The target is the antirestriction protein ArdA from Paenibacillus flagellatus.

Target sequence: MVEIKVYISNLAKYNDGELVGDWITLPTDSEILESFIEKILGEDDEYAIHDYEAFFSIYEFDNPYKLNELLQQLKSYDSRLIQSLFYNLSSLEDVLRVLGSGEYSCYYDMESMQDVGL

Starting nanobody, numbered sequentially like the target and not by an antibody scheme: QVQLVESGGGLVQAGGSLRLSCAASGFTSSRLWMAWYRQAPGKEREWVAAILTGMGVIRYADSVKGRFTISRDNAKNTVYLQMNSLKPEDTAVYYCNVKELDPRRPSEDYWGQGTQVTVSA

Predicted starting complex, target first:
């Protein structure tokens, strides 16, 4: 199972010199993510990603809901398979497409060799 | 133990420049909020500039944009504030503020002792 961590900040507070935010692990339930962001925002309406721990690059204005949705669809797959496919494809959307089609047999053989000896 | 060491304050004529530094040590995370605040006599402390060292996100207060530049030493947890085109209204005690961003524990707030910047007309 693949998990990432993101630090989500209240952007209005940040632009005024106050760090208001917290870490959340993705994937999580959509309602949990929504409540988490609502708590960080209070009466404000803009947030950003200001730090992360992930095997891929995340940018300040990436959409955490879209990330969560993609990771939810990936959570039943082995994390080494996902990362092996990502290494070759460089896109989570493409990883998901390949997993959904069943075209990952050759990548599975590469992953199995990596598991055994590297 | 956490330690913040500020330096670079002093007296300068209007239009001049100063460079402040804040060296942070004793932190276990390399992901830091590092910020400068200032407080003039009789005023509330105000934010000046900040950097989030993980993603390199930088922000400035409107009053200093284009005149002040925040930067960091790539090899150290040291942040600099280059202050150019200084004005008498920049006169204040400047404070370094650091918070750790670590997903495994709560963030704690650390403040330096402050360094005086005085800009004469």
């Amino acid at each position: 199972m693949v998990e990432i961590k993101v630090y989500i900040s209240n952007l209005a507070k940040y632009n005024d010199g106050e760090l208001v935010g917290d870490w959340i692990t993705l994937p999580t339930d959509s309602e949990i993510l929504e409540s988490f962001i609502e708590k960080i925002l209070g009466e404000d309406d803009e947030y950003a990603i200001h730090d992360y721990e992930a095997f891929f690059s995340i940018y300040e204005f990436d959409n955490p809901y879209k990330l969560n949705e993609l990771l939810q669809q990936l959570k039943s797959y082995d994390s080494r398979l996902i990362q092996s496919l990502f290494y070759n494809l460089s896109s989570l959307e493409d990883v998901l497409r390949v997993l959904g089609s069943g075209e990952y047999s050759c990548y599975y053989d590469m992953e199995s060799m990596q598991d055994v000896g590297l | 133990q956490v330690q913040l060491v500020e330096s670079g304050g002093g007296l300068v004529q209007a239009g001049g420049s100063l460079r402040l530094s804040c060296a942070a040590s004793g932190f276990t995370s390399s992901r830091l909020w590092m910020a400068w605040y200032r407080q003039a006599p009789g005023k509330e402390r105000e934010w000046v500039a900040a950097i989030l060292t993980g993603m390199g996100v930088i922000r400035y207060a409107d009053s200093v944009k284009g005149r002040f530049t925040i930067s960091r030493d790539n090899a150290k947890n040291t942040v600099y504030l280059q202050m150019n085109s200084l004005k008498p209204e920049d006169t204040a005690v400047y404070y370094c503020n650091v918070k750790e961003l670590d997903p495994r524990r709560p963030s704690e707030d650390y403040w330096g002792q402050g360094t005086q910047v005085t800009v004469s007309a």

All structures and binding changes described here are computed predictions, not measurements.

## Step 1: I58S

The CDR2 mutation I58S is predicted to leave binding about the same. Both isoleucine and serine only graze the target's Y14, which may explain why a small polar side chain can replace a hydrophobic one here. The starting nanobody remains the working design.

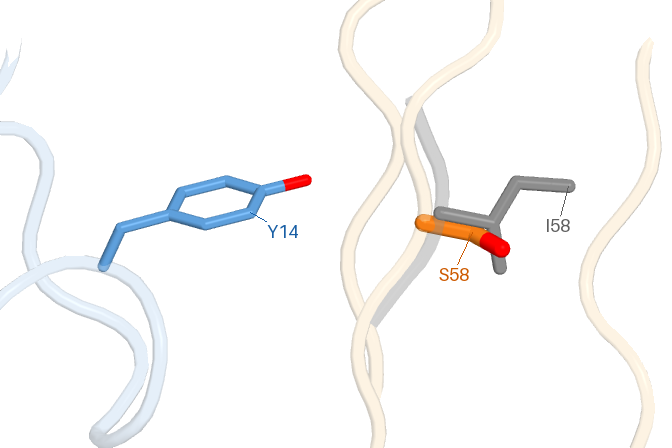
I58S beside the target's Y14, with the old side chain in gray, the new one in orange and target residues in blue. These views use one predicted model apiece and draw its polar contacts as dashes; the description keeps to bonds found in a majority of the models.

## Step 2: D102Y and R104Y

Together, D102Y and R104Y in CDR3 are expected to reduce affinity sharply. Beforehand, D102 hardly reaches the target's W23, while R104 forms a salt bridge with the target's E53. The variant cannot be placed reliably on the target. Losing the charge pair or adding bulky rings could be responsible, and neither mutation is kept.

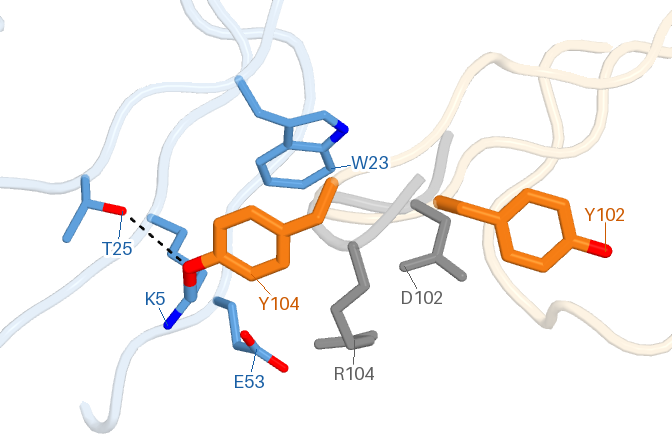
D102Y and R104Y with the target's K5, W23, T25 and E53.

## Step 3: M55I

With M55I in CDR2, the nanobody is predicted to bind far worse. M55 nestles among the target's I49, H50, D51, Y52, Y59 and E60, whereas the isoleucine variant has no dependable binding pose. Both residues are hydrophobic, so shape is the likely issue: methionine is long and flexible, while isoleucine branches close to the backbone. M55 stays.

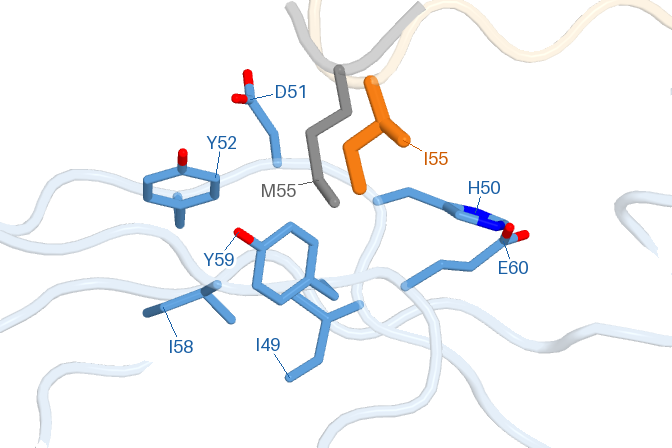
M55I among the target's I49, H50, D51, Y52, I58, Y59 and E60.

## Step 4: G54F

G54F, also in CDR2, is expected to enhance affinity. Glycine has no side chain and scarcely meets the target's D51, but phenylalanine lies against both D51 and Y52. Covering this surface with a ring appears to outweigh a loss elsewhere, as the binder's R31 gives up its packing and salt bridge with the target's E53. G54F enters the working design.

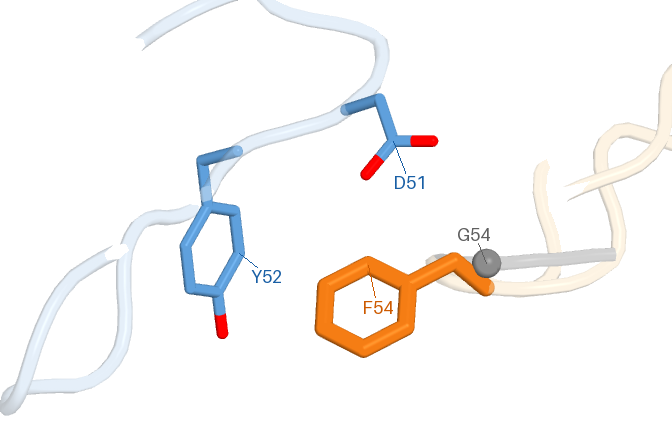
G54F next to the target's D51 and Y52.

## Step 5: R31H and V57I

The design carrying R31H in CDR1 and V57I in CDR2 is predicted to bind better. R31 makes a salt bridge with the target's D51 and a hydrogen bond to the backbone of its Y52. The shorter histidine replaces these with a hydrogen bond to D51, against which it also packs.

I57 keeps valine's backbone hydrogen bond to the target's Y14 and its packing on Y14, H50 and E60, perhaps filling the space more fully. Elsewhere, the binder's L101 gains contact with the target's L19, although the binder's D102 now sits near the like-charged target residue E53. Neither mutation can be credited alone, and both are carried forward.

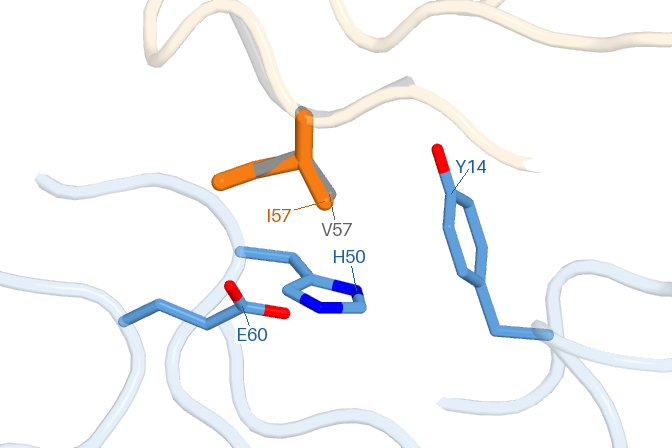
V57I against the target's Y14, H50 and E60.

## Step 6: F54R and R104Y

Combining F54R in CDR2 with R104Y in CDR3 is expected to reduce affinity greatly. R54 touches the target's D51 without forming a salt bridge, and loses phenylalanine's contact with Y52. Y104 rests on the target's K5 and hydrogen-bonds to E53, but a neutral side chain cannot reproduce arginine's charge pairing there. Either loss could matter, and the pair is dropped.

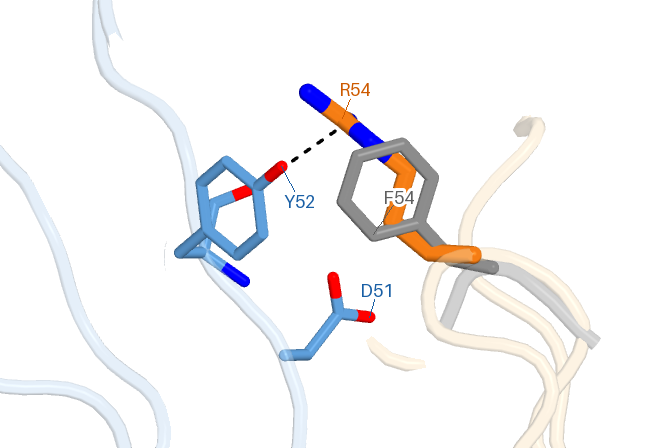
F54R near the target's D51 and Y52.

## Step 7: F54L

F54L on its own is predicted to bind worse. Leucine still meets the target's Y52 but no longer D51, and the binder's W33 and L101 lose contact with the target's E18 and L19, respectively. Hydrophobicity alone seems insufficient at this CDR2 position, where a flat ring covers more surface. F54 is retained.

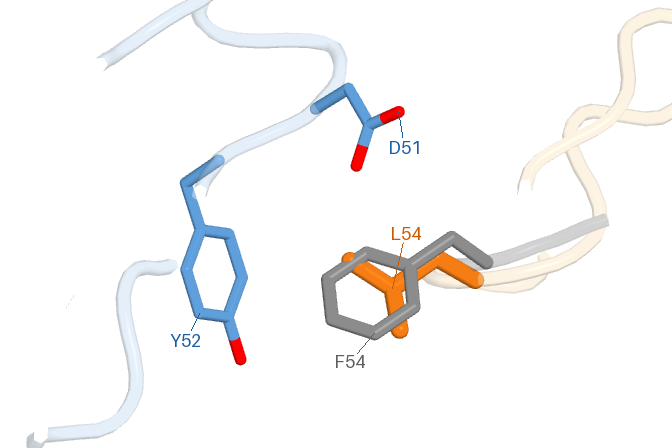
F54L alongside the target's D51 and Y52.

## Step 8: F54V

Placing valine at the same position, F54V, is expected to reduce affinity. The short side chain touches the target's D51 but falls short of Y52. The binder's H31 gains a hydrogen bond to the target's E53, which apparently cannot make up for the missing ring and the packing lost by the binder's W33 and L101. The working design keeps F54.

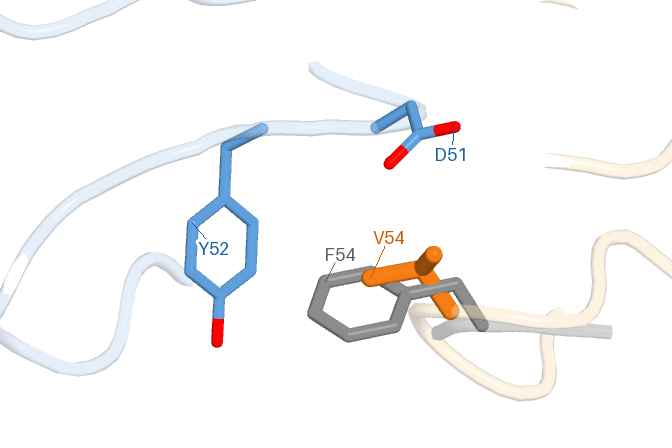
F54V with the target's D51 and Y52.

## Step 9: F54Y

F54Y leaves predicted affinity essentially unchanged. Tyrosine lies on the target's D51 and Y52 just as phenylalanine does, and its hydroxyl finds no hydrogen-bond partner on the target. Together with the leucine and valine results, this suggests that the aromatic ring is what this position needs. With no clear gain, F54 stays.

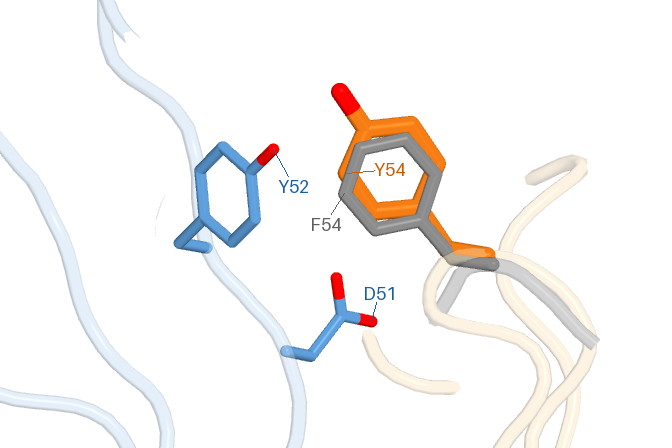
F54Y beside the target's D51 and Y52.

## Step 10: L52R and P103T

With L52R in CDR2 and P103T in CDR3, the nanobody is predicted to bind worse. The binder's L52 packs against the target's Y14 and H50. Arginine extends this to Y7 and L19, and adds a backbone hydrogen bond to Y14 and a salt bridge with D51. T103 keeps proline's contacts with the target's K5, W23 and E53.

Meanwhile, the binder's L101 loses the target's Y7 and D51, so arginine may simply displace a useful neighbor. Removing proline could also loosen CDR3. Neither mutation is adopted.

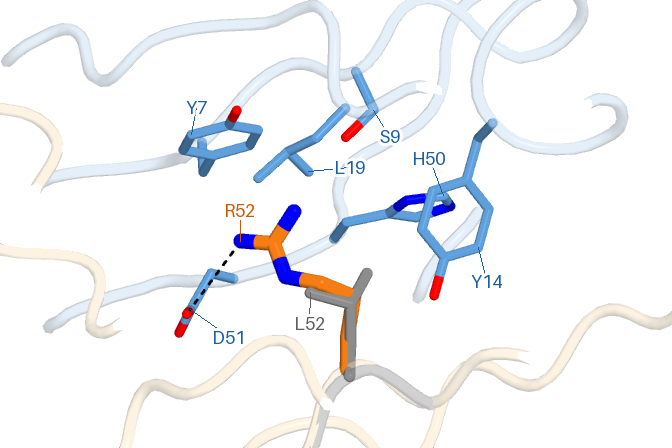
L52R among the target's Y7, S9, Y14, L19, H50 and D51.

## Step 11: L52Y and K99L

Pairing L52Y in CDR2 with K99L in CDR3 is expected to reduce affinity substantially. The new tyrosine adds the target's Y7 and L19 to leucine's contacts with Y14 and H50. L99 presses on the target's L19, which lysine only brushes, while the binder's L101 loses its hold there. Crowding around L19 is possible, but the contacts do not clearly explain so large a drop. Both mutations are discarded.

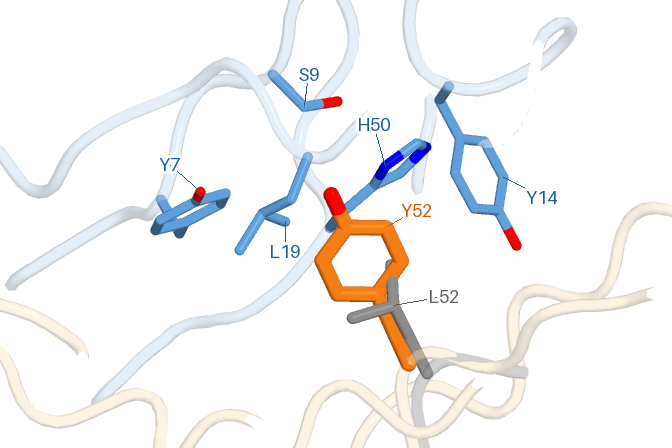
L52Y with the target's Y7, S9, Y14, L19 and H50.

## Step 12: H31Q

The CDR1 variant H31Q is predicted to bind worse. Like histidine, glutamine packs on the target's D51 and hydrogen-bonds to it, and the only contact lost is between the binder's W33 and the target's E18. That explains little, though histidine's rigid ring may hold the hydrogen bond more steadily than a flexible amide. H31 remains.

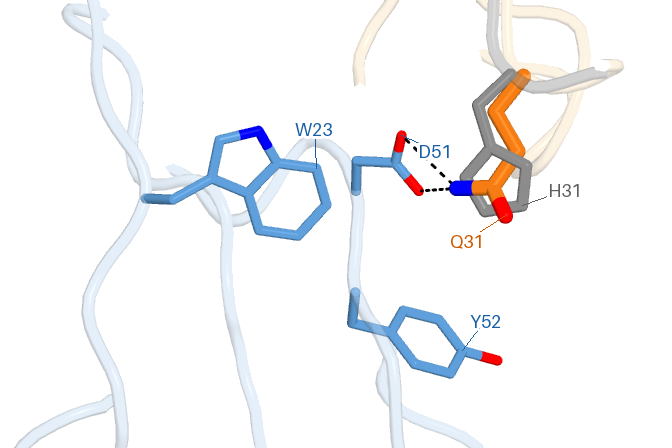
H31Q near the target's W23, D51 and Y52.

## Step 13: H31T and L52V

H31T in CDR1 and L52V in CDR2 are together expected to reduce affinity. T31 preserves the hydrogen bond and packing with the target's D51. V52 keeps leucine's contacts with the target's Y14 and H50 and adds a backbone hydrogen bond to Y14. However, the binder's F54 slips off D51 and its W33 off E18. The smaller side chains may support their neighbors less well, and the working design is unchanged.

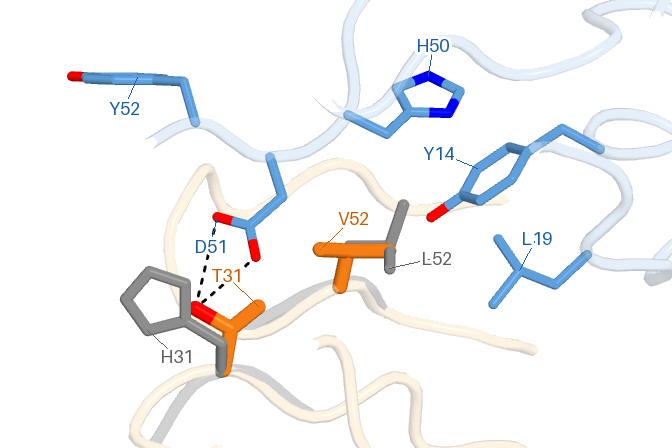
H31T and L52V with the target's Y14, L19, H50, D51 and Y52.

## Step 14: F54L and K99I

When F54L in CDR2 is joined by K99I in CDR3, the design is predicted to bind far worse. Here L54 retains contact with the target's D51 and Y52. I99 packs on the target's L19, which lysine hardly reaches, but the binder's W33 loses the target's Y14, G17 and E18. F54L alone costs less in step 7, so K99I probably adds to the penalty, perhaps by unsettling W33. Neither is carried forward.

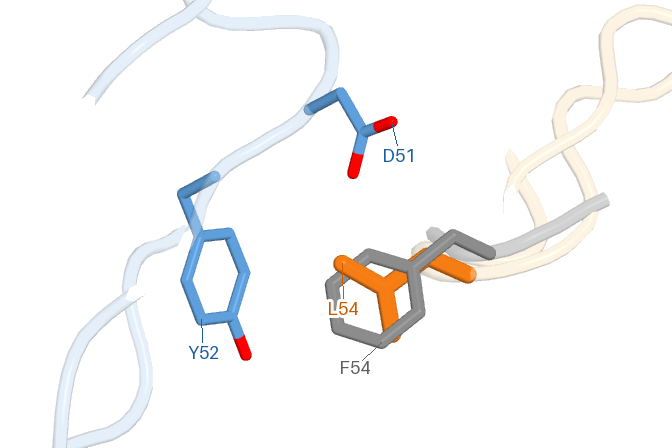
F54L by the target's D51 and Y52.

## Step 15: M55G

M55G in CDR2 is expected to cause a large reduction in affinity. Glycine makes no lasting contact with the target, abandoning methionine's site among I49, H50, D51, Y52, Y59 and E60. The binder's H31 picks up the target's W23 and E53, evidently without compensating. As with isoleucine, the result points to M55 as an anchor, and it stays.

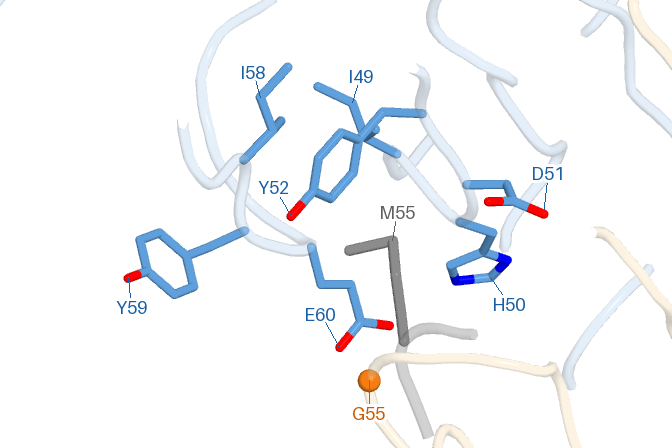
M55G facing the target's I49, H50, D51, Y52, I58, Y59 and E60.

## Step 16: H31Y

With H31Y in CDR1, the nanobody is predicted to bind much worse. Histidine packs against the target's D51 and hydrogen-bonds to it, but the tyrosine variant yields no trustworthy pose, so its contacts cannot be compared. The larger ring may not fit where histidine does. The working design retains H31.

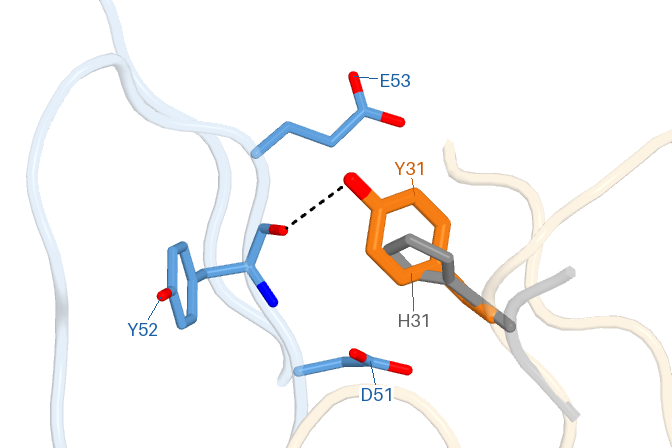
H31Y near the target's D51, Y52 and E53.

## Step 17: W33Y

W33Y in CDR1 is expected to enhance affinity. Tryptophan lies across the target's Y14, G17, E18 and L19. Tyrosine keeps the packing on Y14 and L19 and hydrogen-bonds to the backbone of G17, while the binder's framework residue Y37 loses its own bond to that backbone. The binder's A50 now touches the target's Y14, and its L52 gains a backbone hydrogen bond to the same residue. The smaller ring plausibly lets CDR2 settle closer. W33Y joins the working design.

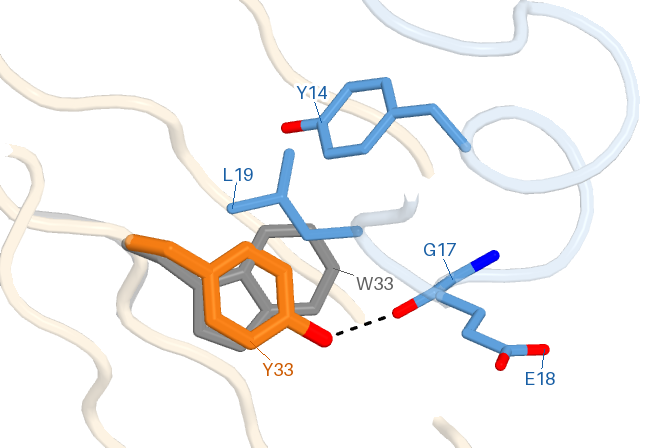
W33Y against the target's Y14, G17, E18 and L19.

## What the target wants from a binder

The best design overall carries R31H, W33Y, G54F and V57I. It is predicted to bind far better than the starting nanobody, with a confidently modelled interface.

Final sequence: QVQLVESGGGLVQAGGSLRLSCAASGFTSSHLYMAWYRQAPGKEREWVAAILTFMGIIRYADSVKGRFTISRDNAKNTVYLQMNSLKPEDTAVYYCNVKELDPRRPSEDYWGQGTQVTVSA

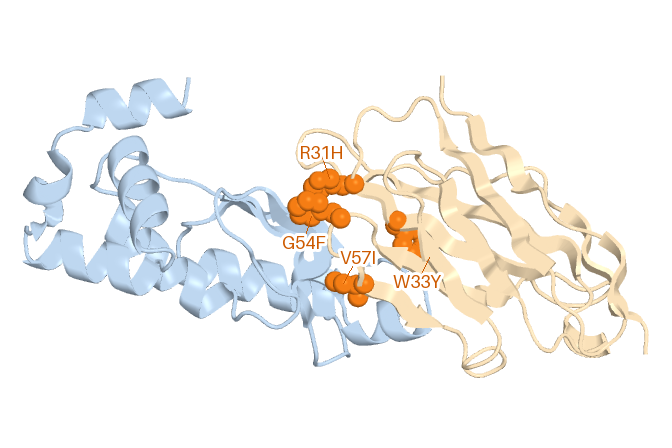
The final complex, with the target in pale blue, the binder in pale orange and side chains that differ from the start as orange spheres.

Along the target's I49 to Y52 stretch, the predictions favor a long, flexible methionine at binder position 55 and an aromatic ring, phenylalanine or tyrosine, at 54. At 31 they favor histidine, hydrogen-bonded to the target's D51, over glutamine and especially tyrosine.

Around the target's Y14 and L19, they favor tyrosine at binder position 33, which combines ring packing with a bond to the G17 backbone. Mid-sized hydrophobic residues appear to suit 52 and 57, although these positions only change alongside others. Position 58 tolerates serine.

The binder's R59 and R104 supply positive charges for the target's E60 and E53. Its W47 covers the target's N15 to G17, L101 rests on Y7, L19 and D51, and P103 meets K5, W23 and E53. None of these binder residues is tested alone.

The predictions argue against branching or removing the side chain at 55 and against leucine or valine at 54. Paired mutations also counsel caution with bulky residues at 52, hydrophobic replacements for K99 and tyrosine in place of R104. Extra contacts at a mutated position do not ensure better predicted binding, particularly when neighboring residues lose theirs.